Engineer: The target is a DinB family protein from a Flavobacteriales bacterium, possibly just one domain of it. The binder is a 74-residue minibinder.

Target sequence: MKNKRANAMTGSLILSLQRHQQVFAGLFANVSRDQINWRSERGKWNMLEAVCHLLDEEREDFRARVKSILDDPTQPLPPIDPEGWVITRKYAEQDFDITVTGFLNERETSVAWLKSLKDPQWDNTYQHPKLGPMSARLFLTNWVAHDLLHIRQITRMHYQYLAANTDISLDYAGKW

Starting binder: MSKFEQLADEFFAGVGGDDELTGAQLEVRDKYAHKFWAFVMNAAAPEGAKESYEEFMRQARELRAEMFEDLARN

Folding the sequences together gives this model.
Amino acid sequence: MKNKRANAMTGSLILSLQRHQQVFAGLFANVSRDQINWRSERGKWNMLEAVCHLLDEEREDFRARVKSILDDPTQPLPPIDPEGWVITRKYAEQDFDITVTGFLNERETSVAWLKSLKDPQWDNTYQHPKLGPMSARLFLTNWVAHDLLHIRQITRMHYQYLAANTDISLDYAGKW
Amino acid sequence: MSKFEQLADEFFAGVGGDDELTGAQLEVRDKYAHKFWAFVMNAAAPEGAKESYEEFMRQARELRAEMFEDLARN
């Protein structure tokens, strides 16, 4: 009984990751070079850095952690450095179209892999040395949440760019 | 509630929801969510795992204090 409901929820999460691929594809389509490199403020991310982050988090955070915990929850999880990677991996110097294509392809791979799993043990649990148990289900669920937070971020980048590049008040549409 | 959930609740307590924050403040919250997650996960690496729980919590609270200073400026 509980396993059927939990498994139905994970199926819904996997379909959300698949749907978000199309949402991101739309958000990154036909964006000018000026907009890609534009920042609302020094020290804020531009759209290129956002998609570089999504690509690295796909490969090295969420997919990797879900796979590791499903395969063997006793293995250590690799470190991440999302704010540091912006500098050390030179995100602002990457090619936008290549990175967008890379991210969308990685998401397609992720969804295909998740759908291929046979009776996955979502409640396999990694023991964090400070915080205790973290399940594969926790990381899958937060993978979907992470998408939604970045969809909001990228949508806001579009709004800010429009606002910065017009003298027309945007108040008729409403406030952000 | 797990220790992870308790720490996340403590870290973000008092920050405010989407309806309470300006767009600039939302960007600060998102930035510190990234910093917080990296801090938590990197504490599981061999070097971080050797650190005491008290020192881990002190660093988490220091990061939270930085977030509130940044929110106040925006």
């Amino acid at each position: 009984m509980k396993n059927k409901r939990a498994n139905a929820m994970t199926g819904s999460l996997i379909l959300s990751l698949q749907r978000h691929q199309q949402v991101f594809a739309g958000l990154f389509a036909n964006v000018s070079r000026d907009q890609i490199n534009w920042r609302s403020e020094r020290g804020k991310w531009n759209m290129l850095e956002a998609v570089c982050h999504l690509l690295d988090e796909e490969r090295e955070d969420f997919r990797a952690r879900v796979k590791s915990i499903l395969d063997d929850p006793t293995q250590p999880l690799p470190p991440i450095d999302p704010e540091g990677w912006v500098i050390t991996r030179k995100y602002a110097e990457q090619d936008f179209d290549i990175t967008v294509t890379g991210f969308l392809n990685e998401r397609e791979t992720s969804v295909a892999w998740l759908k291929s799993l046979k009776d996955p043990q979502w409640d396999n649990t990694y023991q964090h040395p400070k915080l205790g148990p973290m399940s594969a289900r926790l990381f899958l669920t937060n993978w979907v949440a992470h998408d939604l937070l970045h969809i909001r971020q990228i949508t806001r980048m579009h709004y800010q760019y429009l606002a910065a590049n017009t003298d027309i008040s945007l108040d008729y549409a409403g406030k952000w | 509630m797990s220790k992870f959930e308790q720490l996340a609740d403590e870290f973000f307590a008092g920050v405010g929801g989407d309806d309470e924050l300006t767009g600039a403040q939302l960007e600060v919250r998102d930035k510190y969510a990234h910093k917080f997650w990296a801090f938590v996960m990197n504490a599981a690496a061999p070097e971080g795992a050797k650190e005491s729980y008290e020192e881990f919590m002190r660093q988490a609270r220091e990061l939270r204090a930085e977030m509130f200073e940044d929110l106040a400026r925006n």

What does the site look like?

Analyst: It is largely helical, with charged, aromatic and histidine side chains, plus a loop around target P79 and a strand-and-loop stretch from Y126 to M134. All structures and binding effects here are computed, not measured.

Engineer: The first step is A44G. This alanine in binder helix 2 rests against target P129.

Analyst: The swap is predicted to improve binding, so it becomes the current lead. G44 makes a backbone hydrogen bond to target Y126. Removing the methyl probably lets the main chain approach more closely.

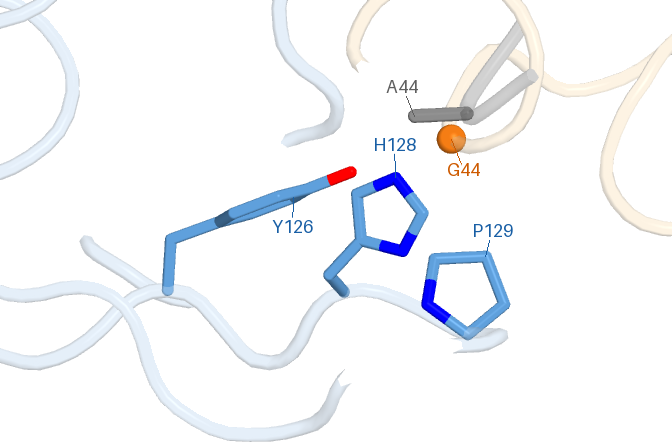
A44G beside target Y126, H128 and P129, with the old side chain gray, the new one orange and target residues blue. These views use one predicted model apiece and draw its polar contacts as dashes; the text follows the consensus of the predictions, so the two can differ.

Engineer: What about N42L? In helix 2, N42 touches target P79 and hydrogen-bonds to the backbone of I80.

Analyst: It is predicted to impair binding severely, and no reliable pose emerges. Leucine is similar in size, but its side chain cannot hydrogen-bond, which likely explains the loss.

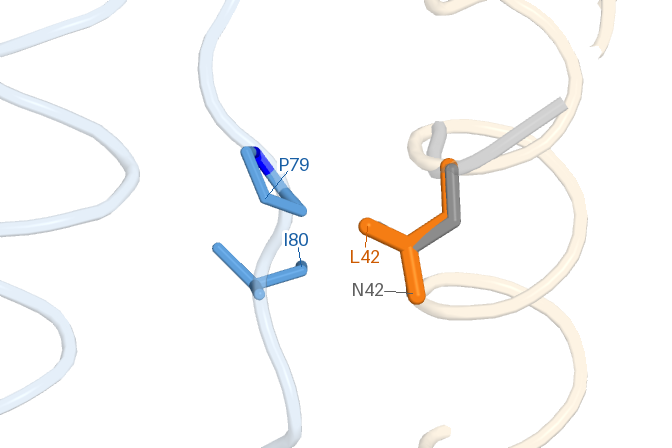
N42L overlaid on the earlier pose, with target P79 and I80.

Engineer: And N42I, replacing the same contacts with a branched side chain?

Analyst: Again the prediction is greatly impaired binding, with no trustworthy placement. Both hydrophobic shapes fare badly, suggesting that the target's backbone needs a polar partner here. N42 stays.

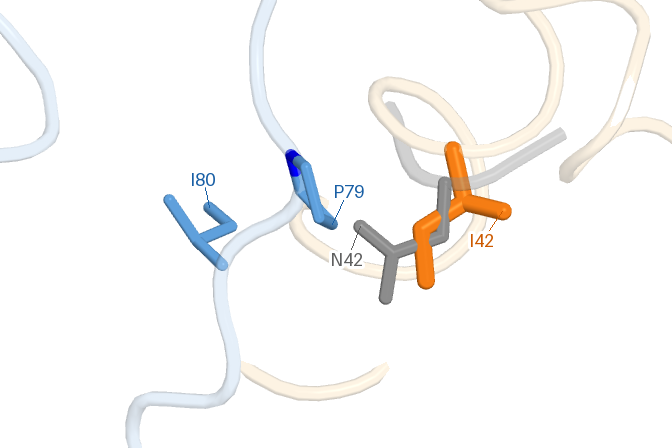
N42I overlaid on the earlier pose, with target P79 and I80.

Engineer: G44F puts a ring where the glycine backbone bonds to target Y126.

Analyst: That is predicted to impair binding sharply, leaving the pose uncertain. Since glycine also outperforms alanine, there is probably little room here.

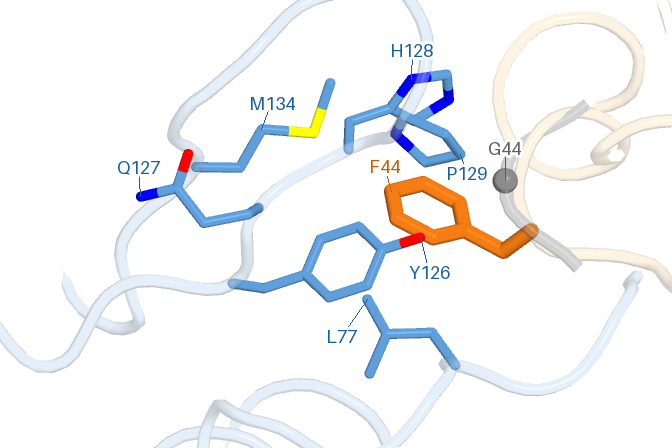
G44F overlaid on the earlier pose, near target L77, Y126, H128 and P129.

Engineer: In binder helix 1, K3 lies against target L131. What does K3A do?

Analyst: Predicted binding is essentially unchanged, and the current lead keeps lysine. Alanine still reaches target L131, while binder G44 adds a backbone hydrogen bond to target H128. The lysine's charge seems dispensable.

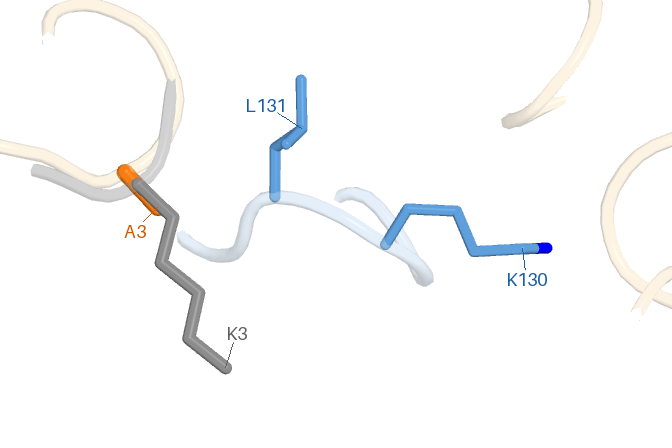
K3A next to target K130 and L131.

Engineer: Now E51Q with F56S. The backbone of loop residue E51 bonds to target K130, and F56 in helix 4 leans on target K130 and L131.

Analyst: Together they are predicted to improve binding, and both enter the current lead. Q51 keeps the backbone bond, while S56 touches and hydrogen-bonds to target K130. Binder F4 gains a backbone bond with target L131, D30 meets target L149, and W37 bonds to target D61, though binder H34 and A49 lose contacts with target W45 and K130, respectively. A polar partner may suit K130, but neither swap can be credited alone.

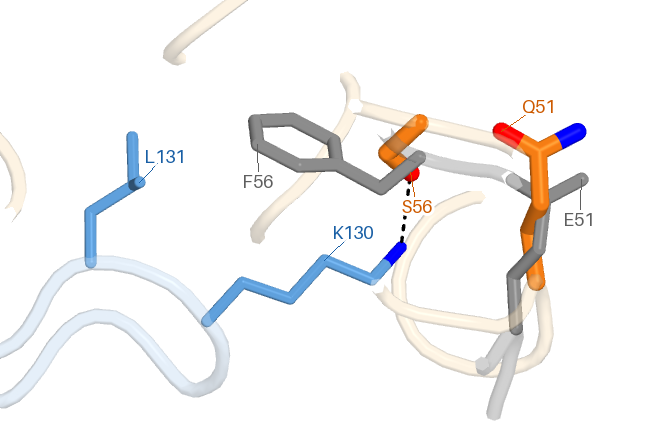
E51Q and F56S with target K130 and L131.

Engineer: Take V40L plus M41I, in helix 2. V40 touches target L131 and bonds through its backbone to H128. M41 contacts target R65, I80, M134 and F139.

Analyst: The pair is predicted to impair binding heavily. L40 keeps its contacts, but I41 misses target M134, and binder F4 and D30 lose their packing against target L131 and L149. Methionine's flexible reach may matter, although leucine's extra bulk could also be responsible.

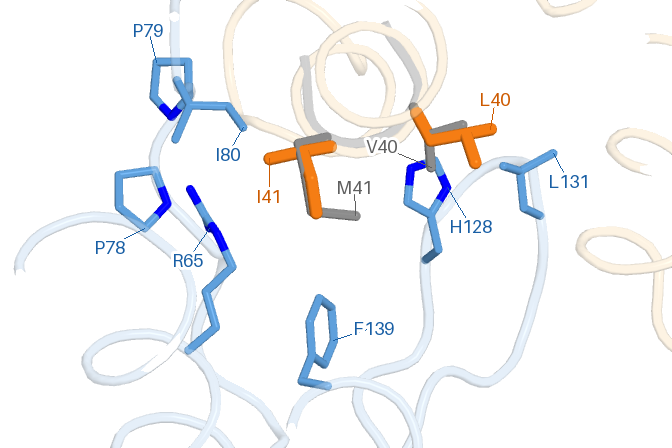
V40L and M41I among target R65, I80, H128, L131 and F139.

Engineer: How about K3N, at the lysine resting on target L131?

Analyst: It is predicted to impair binding, so K3 remains. Asparagine still touches L131, but binder D30 leaves target L149 and W37 loses its bond to target D61. The local contact doesn't explain this. Asparagine may simply support the helix less well than lysine or alanine.

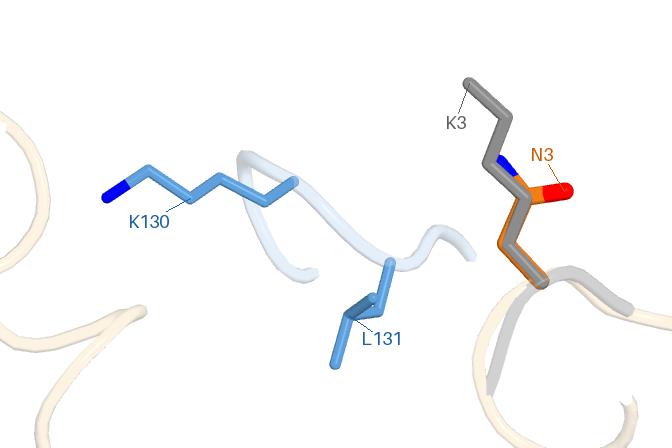
K3N next to target K130 and L131.

Engineer: Next is H34E in helix 2. H34 hydrogen-bonds to target H53, H146 and H150, and sits against the latter two.

Analyst: This is predicted to improve binding substantially and joins the current lead. E34 bonds to the same histidines and rests on target H53. Binder E27 also settles against target K44, while F4 loses its backbone bond and M41 its contact with target M134. A carboxylate probably complements the histidine cluster well enough to outweigh repulsion from nearby target E57.

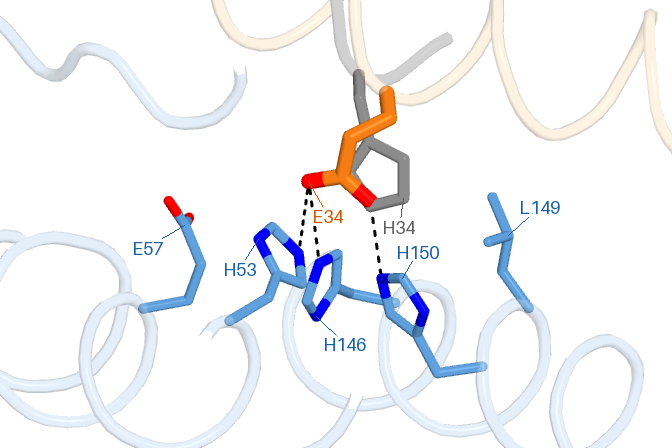
H34E with target H53, E57, H146 and H150.

Engineer: In helix 3, G48 makes a backbone hydrogen bond to target K130. What happens with G48S?

Analyst: The swap is predicted to impair binding drastically, with no dependable pose. The contacts don't show why, but the binder may need a backbone shape that favors glycine.

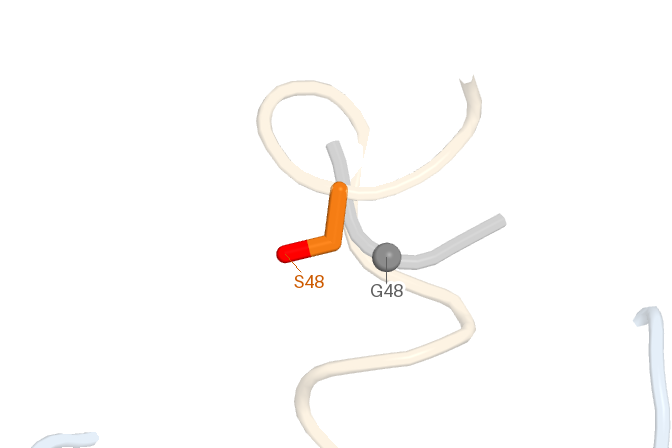
G48S, with no target residue close enough to be drawn.

Engineer: Q51F changes the loop residue whose backbone also bonds to target K130.

Analyst: Here too the prediction is badly impaired binding and an unresolved pose. Phenylalanine could in principle make that bond, so perhaps its ring disturbs the loop.

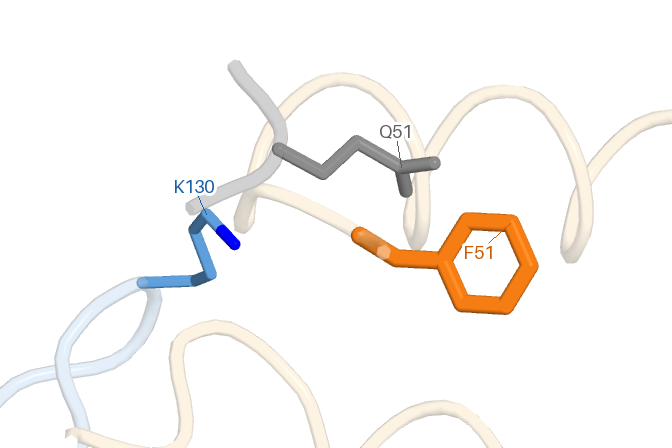
Q51F overlaid on the earlier pose, with target K130.

Engineer: Consider A45Q with Q51E. Loop residue A45 touches target P79, and Q51 has that backbone bond to target K130.

Analyst: These are predicted to impair binding greatly, and no convincing complex forms. Earlier leads accommodate E51, so crowding by Q45 is plausible, but this step doesn't separate the swaps.

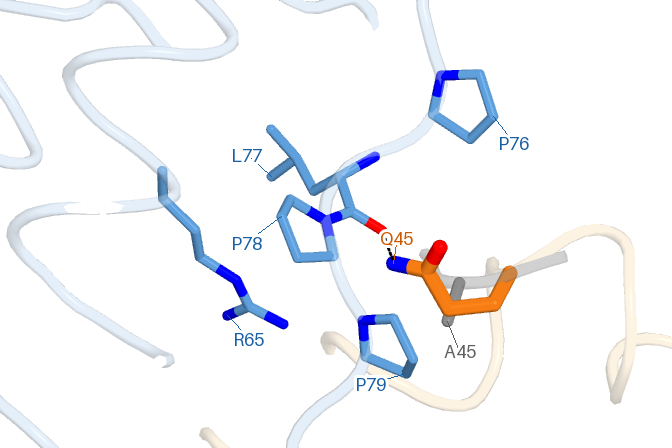
A45Q near target R65 and the P76 to P79 loop.

Engineer: What of F4R and L7W in helix 1? F4 covers target L131, M134 and L138, and L7 touches L131.

Analyst: In combination they are predicted to impair binding strongly. R4 trades packing on target L131 for a backbone bond and keeps its other partners, while W7 still touches L131. Binder M41 regains target M134, but D30 loses target L149 and W37 loses target D61 and F62. Charge or bulk on this hydrophobic patch may shift the binder.

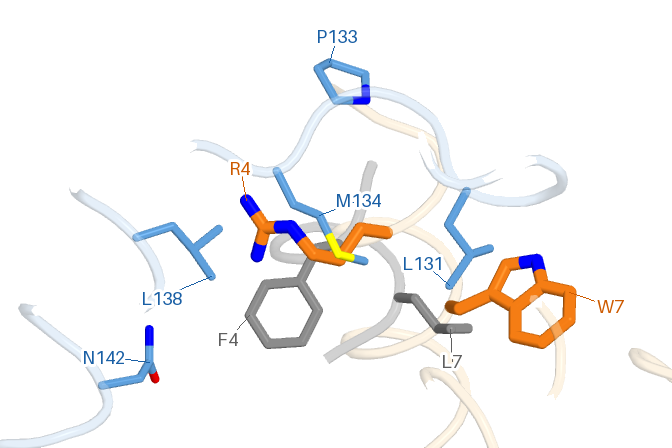
F4R and L7W with target L131, M134 and L138.

Engineer: Then W37T. This helix 2 tryptophan hydrogen-bonds to target D61 and nestles against F62, F139 and N142.

Analyst: It is predicted to impair binding profoundly, with no credible pose. Threonine is probably too small both to fill that space and to reach the aspartate.

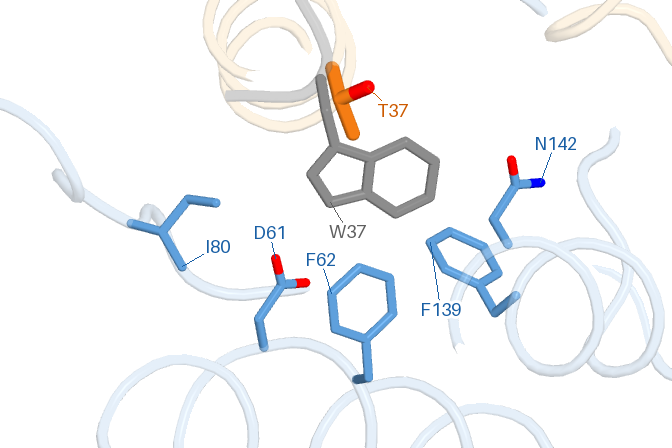
W37T overlaid on the earlier pose, with target D61, F62, F139 and N142.

Engineer: E34Q removes the charge from the residue bonding to target H53, H146 and H150, near E57.

Analyst: The amide is predicted to impair binding, so E34 stays. Q34 keeps the bond to target H53 and touches P82, but loses H146 and H150. Binder D18 gains a salt bridge with target R152. Because the two side chains are similar in shape, the carboxylate itself seems to matter.

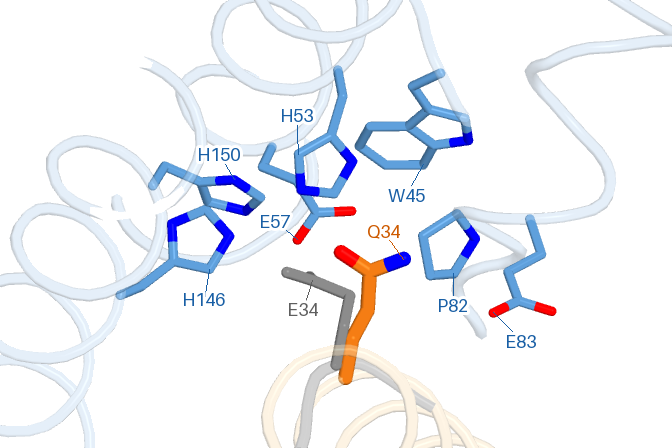
E34Q with target H53, E57, P82, H146 and H150.

Engineer: And F4Y with Y53R? Binder F4 contacts target L131, M134 and L138, while binder Y53 in helix 4 lies along target K130.

Analyst: This step is predicted to impair binding considerably. Y4 loses target L131, and R53 only grazes target K130. Binder W37 and M41 gain contacts with target L131 and H128, respectively, but W37 loses target D61 and F62, and D30 loses target L149. Either an added hydroxyl on a hydrophobic patch or arginine beside lysine could be the cause.

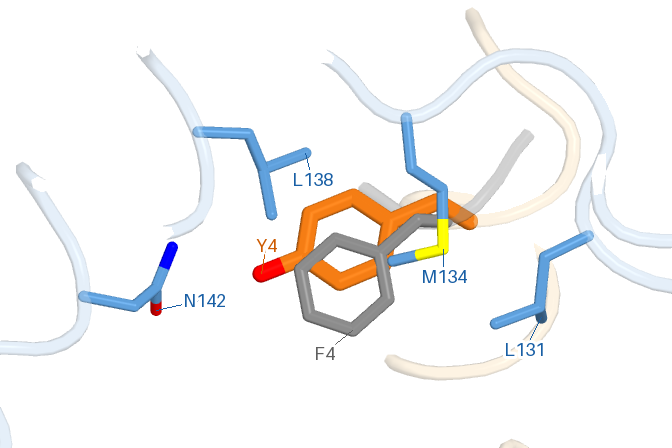
F4Y with target L131, M134, L138 and N142.

Engineer: Which design comes out best overall?

Analyst: The one carrying H34E, A44G, E51Q and F56S. It is predicted to improve binding greatly over the start, and its modelled interface is confident.

Final binder: MSKFEQLADEFFAGVGGDDELTGAQLEVRDKYAEKFWAFVMNAGAPEGAKQSYEESMRQARELRAEMFEDLARN

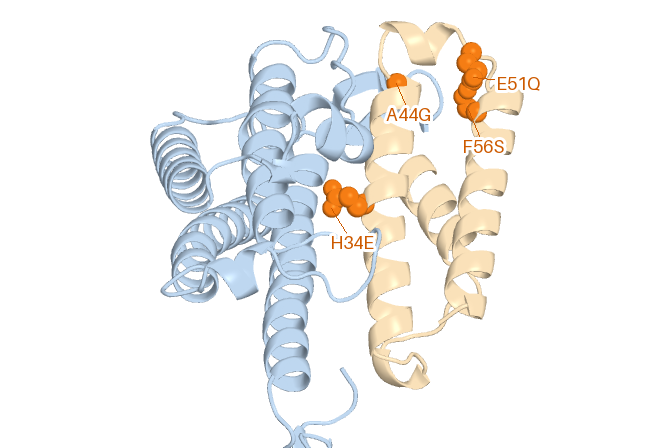
The whole final complex, with the target pale blue, the binder pale orange and side chains that differ from the start as orange spheres.

Engineer: So what does this target want from a binder?

Analyst: The predictions favor an interface centered on binder helix 2: a carboxylate at 34 for the target's histidines, tryptophan at 37 for target D61 and its aromatic neighbors, asparagine at 42 for the target I80 backbone, and glycine at 44. Binder E27, D30 and K35 supply salt bridges, though no step tests them.

Around target K130 and L131, they favor binder G48, with Q51 and S56 as a pair. Evidence for keeping binder F4, L7, V40, M41, A45 and Y53 comes only from paired swaps. The changes to avoid are hydrophobic residues at binder position 42, bulk at 44 or 51, serine at 48, a small residue at 37, a neutral amide at 34 and asparagine at 3.